# Nanobody design against Streptomyces pyridoxamine 5'-phosphate oxidase

Target, pyridoxamine 5'-phosphate oxidase from Streptomyces: MVQNDAFRALDRQECLRLLAKVPVGRVVYTRHALPAVLPVNFTLDPDASVVLRTSAASDLVRAIDGVVVAFEADEWHAATQSGWSVVVTGQAAVVTDPAEHDRLSESGPTSWMPIRDGVFVRIEPGMVTGREVIGARYSA

Starting nanobody, numbered sequentially along the chain: EVQLVESGGGVVQPGGSLRLSCVASRITSILLLIAWYRQTPGNQRDWLATISFGGTISYADSVKGRFTVSRDNAKNTVYLQMNSLRPEDTALYYCRDMVTEYWGQGTLVTVSS

This is the structural model for those sequences.
């Protein structure tokens, strides 16, 4: 019997594997008591934490340092109406260890904007949820 | 321009304690990521500890367990509590804004009998 589900919940390992495939996601946080969403470059560290690079002058860092946030990444193919999305919920913290900062400067996320005074923020993978949308079937 | 001012240095006997302060010169300055360093004559500055605005902390192994970094955001101040001081801790102590890379002027700590 062929399964025709258009939607599948992903387990943690599937979510982490998919996150590694894309360079940009969105941080969802609270700013001045309102929801805010900011696209950011990111990578996934070996311990499954999400690492962002952003300008130190931005409100993002002050708003999220030490706070639980959500991070979302996805990939969609409009022609097949298929794709995936992953949400990581966890505490965000600025990278404070200079050796970690240096390592991330060499191998971590690259800002697509040339910003000299960047900092790294790590989001702990406390809760990782995801879904896959299997391509739409034709017709009927 | 952000200026950092260290204070609290002085002369103390071995085994004693001191608390250093790092204050931004402007009330509108955000101490997002502040580190403490120390330097002896003829040597590079050694990193000791870093604290973020949200309270995330890292320590160098050489001072872990003896030094504690903390902050009071209402006073825009970062502290370094130094306990069980040894003659080897004699140095000029600096705070550094790790975002802007600016240094304070330094405060001298002398540990001697």
């Amino acid at each position: 019997m062929v399964q025709n589900d258009a939607f599948r919940a992903l387990d943690r390992q599937e979510c982490l594997r998919l996150l590694a495939k894309v360079p940009v996601g969105r941080v969802v946080y609270t700013r001045h008591a309102l929801p805010a969403v900011l696209p950011v470059n990111f990578t996934l560290d070996p311990d499954a934490s999400v690492v962002l690079r952003t300008s130190a002058a931005s409100d993002l860092v002050r708003a999220i340092d030490g706070v639980v946030v959500a991070f979302e990444a996805d990939e969609w193919h409009a022609a097949t109406q298929s794709g995936w999305s992953v949400v990581v919920t966890g505490q965000a913290a600025v990278v404070t260890d200079p050796a970690e900062h240096d390592r991330l400067s060499e191998s971590g996320p690259t800002s697509w904007m040339p910003i000299r005074d960047g900092v790294f923020v790590r989001i702990e993978p406390g809760m990782v949820t995801g879904r896959e949308v299997i391509g739409a079937r034709y017709s009927a | 321009e952000v200026q950092l001012v260290e204070s609290g240095g002085g002369v103390v006997q071995p085994g004693g304690s001191l608390r250093l302060s790092c204050v931004a010169s402007r009330i509108t300055s955000i101490l997002l990521l502040i580190a403490w360093y120390r330097q002896t004559p003829g040597n590079q500055r050694d990193w000791l500890a870093t604290i973020s605005f949200g309270g995330t902390i890292s320590y160098a192994d050489s001072v872990k367990g003896r030094f504690t970094v903390s902050r009071d955001n209402a006073k825009n101040t970062v502290y370094l509590q130094m306990n069980s001081l040894r003659p080897e801790d004699t140095a000029l102590y600096y705070c550094r804004d790790m975002v802007t890379e600016y240094w304070g002027q330094g405060t001298l700590v002398t540990v001697s009998s």

All structures and binding effects described here, however plausible, were computed rather than measured.

## CDR3 and the target's G118

The first candidate, V99A in the binder's CDR3, made the modelled interaction much stronger. V99 had rested against target A56, whereas A99 formed a backbone-to-backbone hydrogen bond with target G118. Binder L32 and L33 also reached target V119, and binder R96 gained a salt bridge to target D102. The smaller side chain probably let the two backbones approach each other. This design became the baseline.

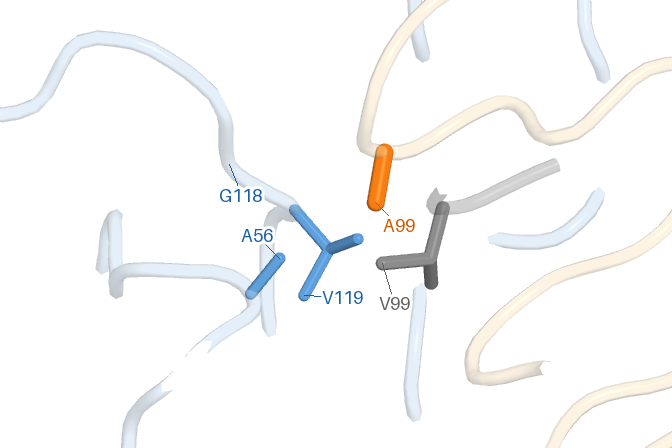
V99A beside target A56, G118 and V119, with the old side chain gray, the new one orange and target residues blue. These views use one predicted model apiece and draw its polar contacts as dashes; the description keeps to bonds found in a majority of the models.

## CDR1, CDR2 and the surface from R62 to V94

With G54L in CDR2, computed binding went down. The glycine had only grazed target D65, and the leucine lay against target R62 instead. That added contact did not explain the loss, although the turn may depend on glycine's backbone freedom. G54 stayed.

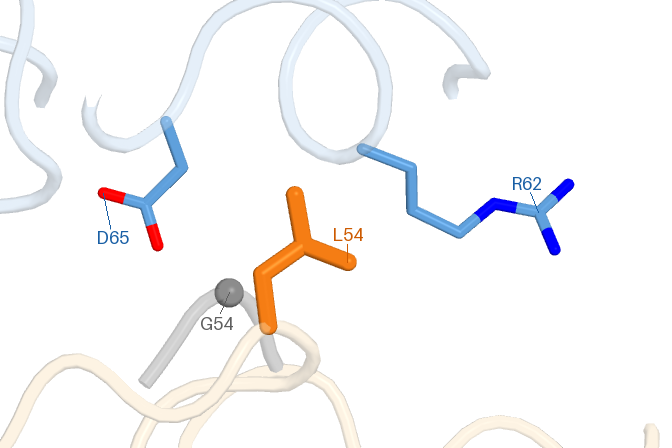
G54L with target R62 and D65.

L33V in CDR1 was predicted to be harmless but brought no gain. Like leucine, valine touched target V94 and V119, though it no longer reached target T96. A shorter hydrophobic side chain apparently sufficed for this nonpolar patch. The baseline kept L33.

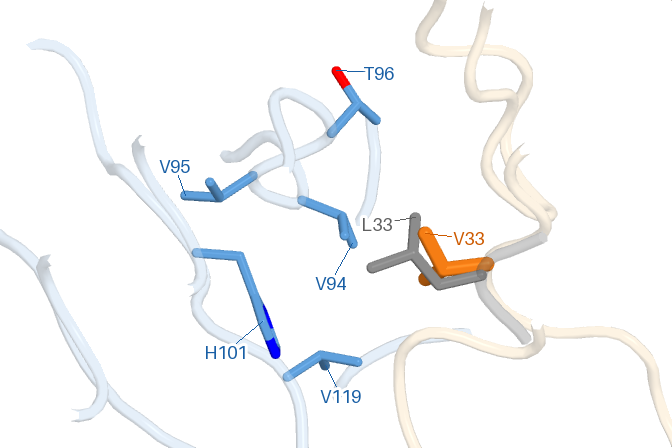
L33V among target V94, T96 and V119.

The pair S52K+G54Y underperformed badly in silico and was dropped. K52 replaced serine's hydrogen bond to target D65 with a salt bridge, and Y54 met target V61 and R62. Meanwhile, binder F53 lost target R62, binder L32 lost target V119, and binder L33 lost target T96. The larger residues may have displaced their neighbors, but neither change could be blamed alone.

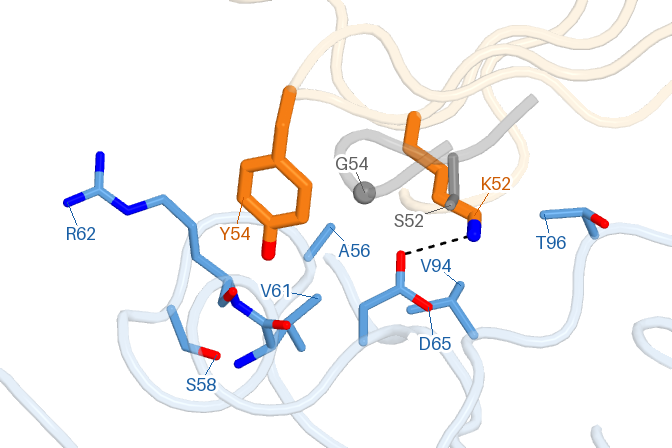
S52K+G54Y near target V61, R62, D65, V94 and T96.

I30V left computed binding essentially unchanged. Both side chains only brushed target R62, so removing a carbon from this edge of CDR1 probably had little to disturb. The change was not carried forward.

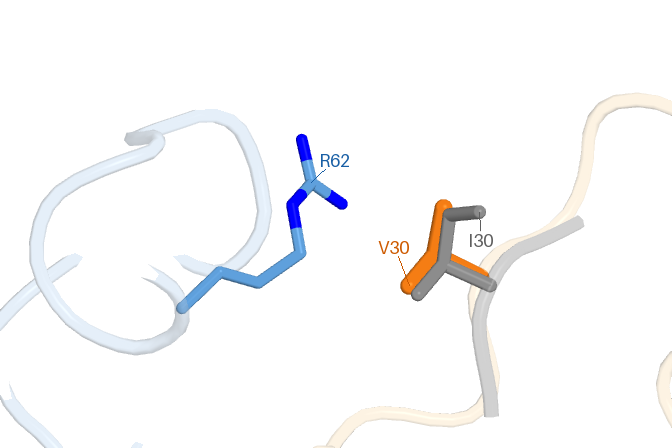
I30V next to target R62.

For S52N, the predicted effect was negative. Asparagine preserved the hydrogen bond to target D65 but gave up serine's contact with target V94, and binder L33 and T56 both came away from target T96. This suggested that a polar bond to D65 could not make up for a poorer fit against the neighboring surface. The baseline stood.

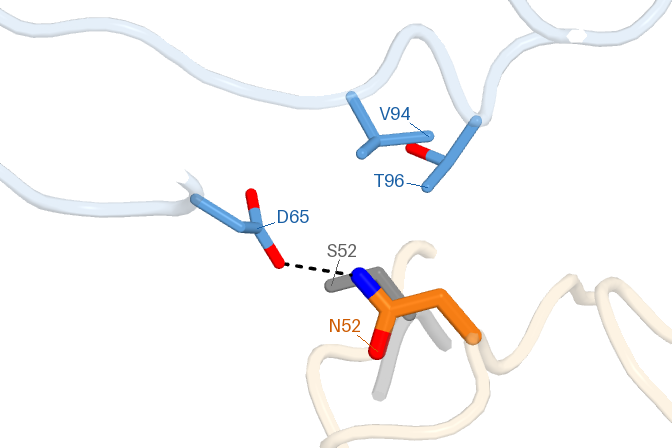
S52N with target D65, V94 and T96.

## CDR2, CDR3 and the target's helices

S52T+M98L outperformed the baseline in silico, and both changes were kept. T52 stayed against target V94 but lost the hydrogen bond to target D65. In CDR3, L98 did what methionine had done, lying against target P98 and H101 and bonding to H101 through its backbone.

The surrounding contacts shifted too. Binder L32, Y37 and F53 gained target D117, P98 and A57 respectively, while L32 left target V119 and binder L33 and T56 left target T96. Threonine's extra methyl group or leucine's more compact shape could have improved the fit, but their contributions were not separated.

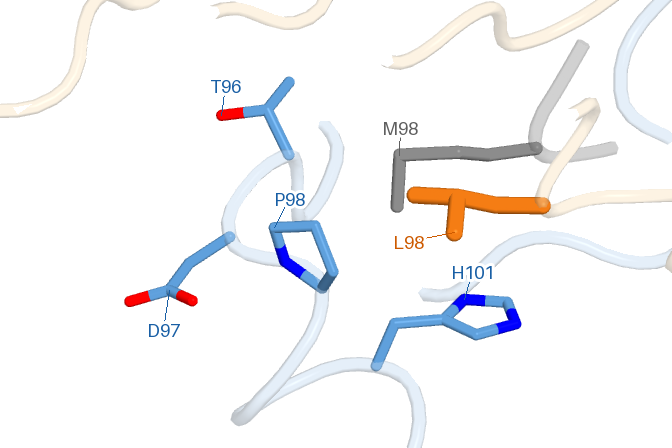
M98L beside target T96, D97, P98 and H101.

The predicted effect of F53Y+I57T was neutral. Y53 retained the phenylalanine's contact with target A57 but not the one with target R62, while binder position 57 had no lasting contact with the target in either form. The added hydroxyl groups found no partner across the interface, and neither change was adopted.

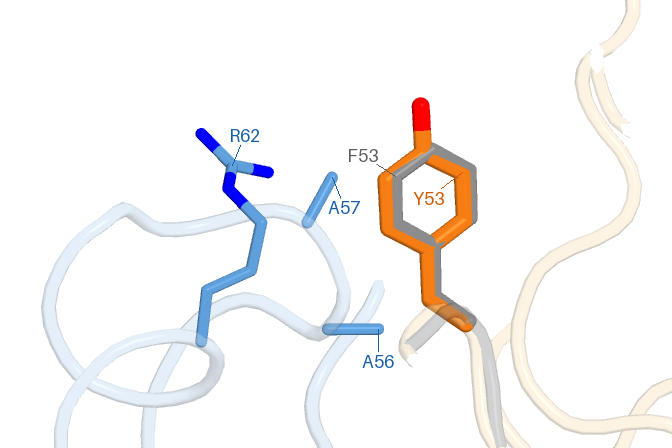
F53Y with target A56, A57 and R62.

## CDR1, CDR3 and the surface around V119

Computed binding fell sharply with L33D+T56Q. In the baseline, L33 covered target V94 and V119, and T56 was hydrogen-bonded to target D65. The candidate could not be placed reliably on the target, so its contacts were unknown. Burying a carboxylate against valines was a plausible cause, although T56Q may have contributed. Both were discarded.

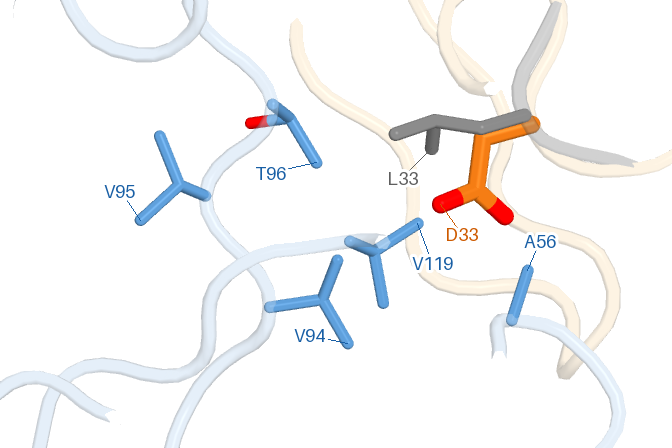
L33D laid onto the earlier design's pose, near target V94, T96 and V119.

L33K alone was predicted to be very harmful and was also set aside. Again no dependable binding arrangement emerged. Here the loss could be assigned to position 33: lysine would presumably have to shed water from its charged tip to sit where leucine had met target V94 and V119. Given the tolerance for valine, this pointed to a need for a nonpolar side chain.

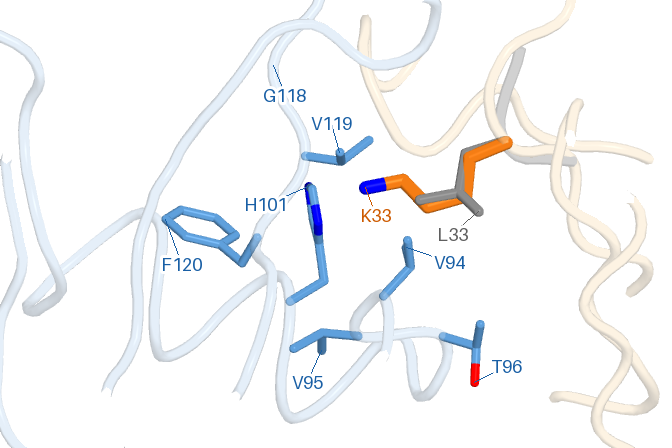
L33K laid onto the earlier design's pose, near target V94, H101 and V119.

L98I+A99V made the modelled interaction far weaker. L98 had sat against target P98 and H101, and A99 against target D117, but the candidate's position was too uncertain to show what replaced these contacts. Both new residues branch right beside the backbone, which may have crowded this close-fitting stretch of CDR3. The baseline was retained.

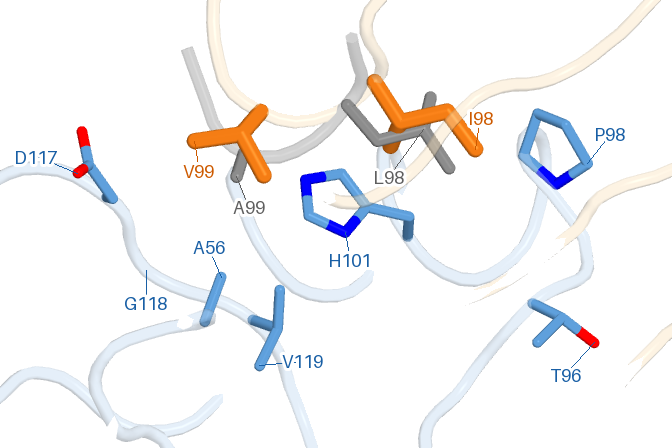
L98I+A99V with target P98, H101, D117 and G118.

With T28D+L32Y in CDR1, computed binding went up, giving a new baseline. Y32 held the leucine's contacts with target A56 and D117 and added target A57, which binder F53 gave up. Neither T28 nor D28 touched the target consistently. The broad aromatic ring plausibly covered the small alanines better, but without a single-change comparison a contribution from D28 remained possible.

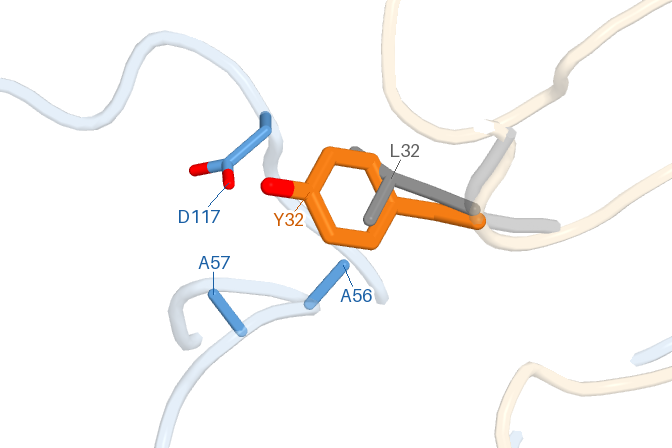
L32Y beside target A56, A57 and D117.

L33I+L98I underperformed by a wide margin in silico and was not kept. I33 still touched target V119 but lost target V94, and I98 remained against target P98 and H101 without the backbone hydrogen bond. The bonds from binder A99 to target G118 and from binder E101 to target H101 also vanished, although binder T52 gained one to target D65. Since leucine and isoleucine are isomers, shape was the likely problem, at one position or both.

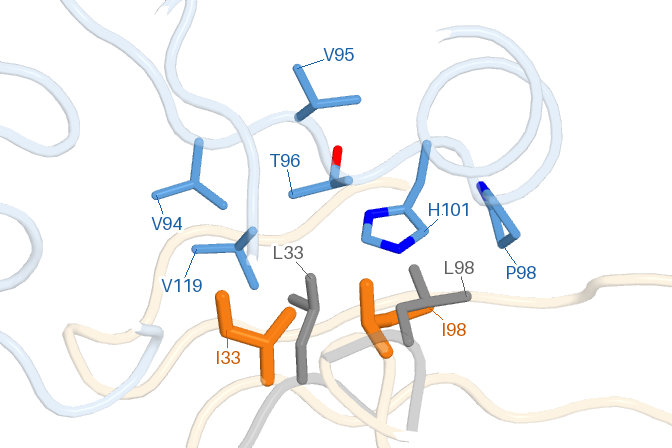
L33I+L98I among target V94, P98, H101 and V119.

## CDR2 and the target's D65

T52D had a negative predicted effect. Threonine's contact with target V94 disappeared, and the aspartate sat close to target D65. Repulsion between the carboxylates, together with the lost packing, probably accounted for the result. T52 remained in the baseline.

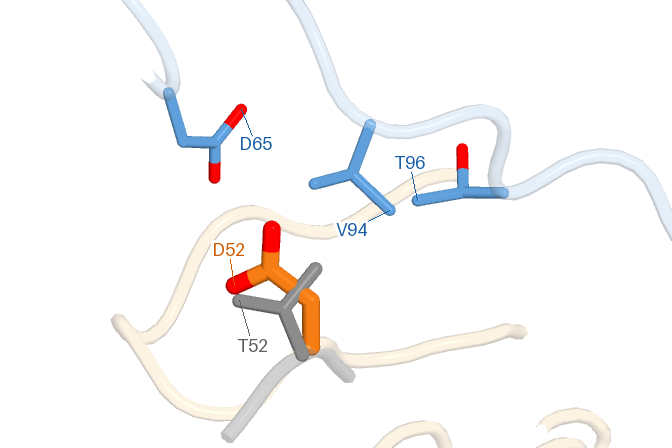
T52D with target D65, V94 and T96.

## CDR3 along the target's D117 to V119

The modelled interaction became much weaker with A99M, which was rejected. Methionine reached target A56 and V119 but lost alanine's contact with target D117 and its backbone bond to target G118. Binder Y32 also left D117, and binder E101 lost its bond to target H101. The long side chain seemed to prop the loop away from the surface.

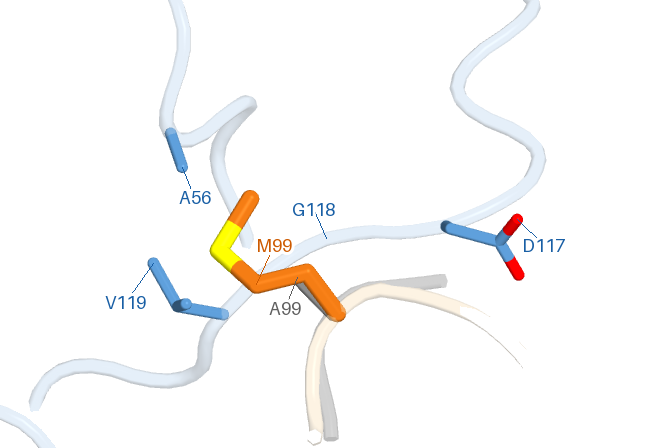
A99M near target A56, D117, G118 and V119.

A99V, a return to the starting residue, was predicted to be harmful. Valine still touched target D117, but the backbone bond to target G118 was gone. Binder Y32, L33 and F53 also lost target A57, V94 and R62 respectively, with F53 picking up A57. This supported the idea that the backbone pairing needed a small residue, and A99 stayed.

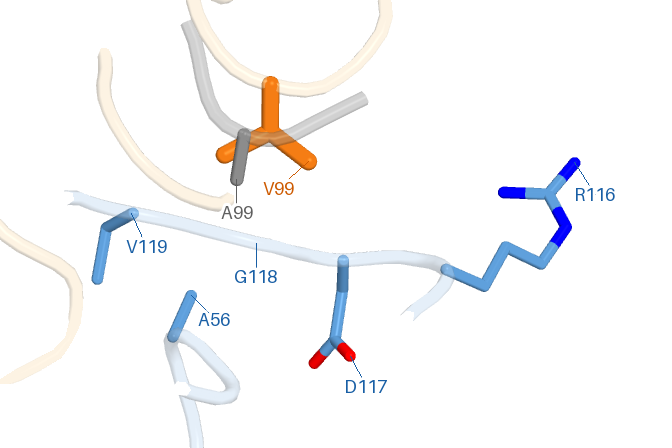
A99V near target A56, R116, D117, G118 and V119.

## The whole interface

The best design carried T28D+L32Y+S52T+M98L+V99A. It far outperformed the starting nanobody in silico, and its interface was predicted with confidence.

Its sequence: EVQLVESGGGVVQPGGSLRLSCVASRIDSILYLIAWYRQTPGNQRDWLATITFGGTISYADSVKGRFTVSRDNAKNTVYLQMNSLRPEDTALYYCRDLATEYWGQGTLVTVSS

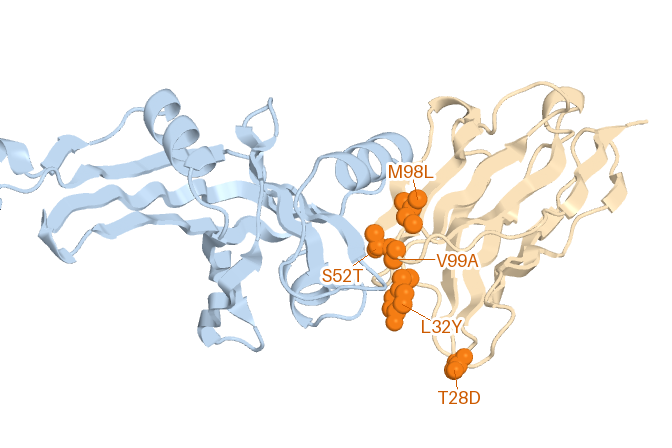
The whole final complex, with the target pale blue, the binder pale orange and side chains that differ from the start as orange spheres.

In CDR3, the predictions favored a small residue at binder position 99, where alanine paired its backbone with target G118. Beside it, binder L98 lay against target P98 and H101, and binder R96 formed a salt bridge with target D102. In CDR1, they favored a nonpolar residue at position 33, leucine or valine, over target V94 and V119. The best design also had an aromatic Y32 across target A56, A57 and D117, though it was only tested together with D28.

In CDR2, the preference was for glycine at 54 and a small, uncharged residue at 52 that touched target V94. Binder F53 lay against target R62, binder T56 bonded to target D65, and binder T50 and S58 bonded to target T96. The framework's Y37 and W47 covered target P98.

The predictions argued against charge at binder position 33, valine or methionine at 99, aspartate or asparagine at 52, and bulk at 54. Isoleucine at 98 was also suspect, though never tested alone. Overall, they favored side chains that fitted the surface while preserving CDR3's backbone hydrogen bonds.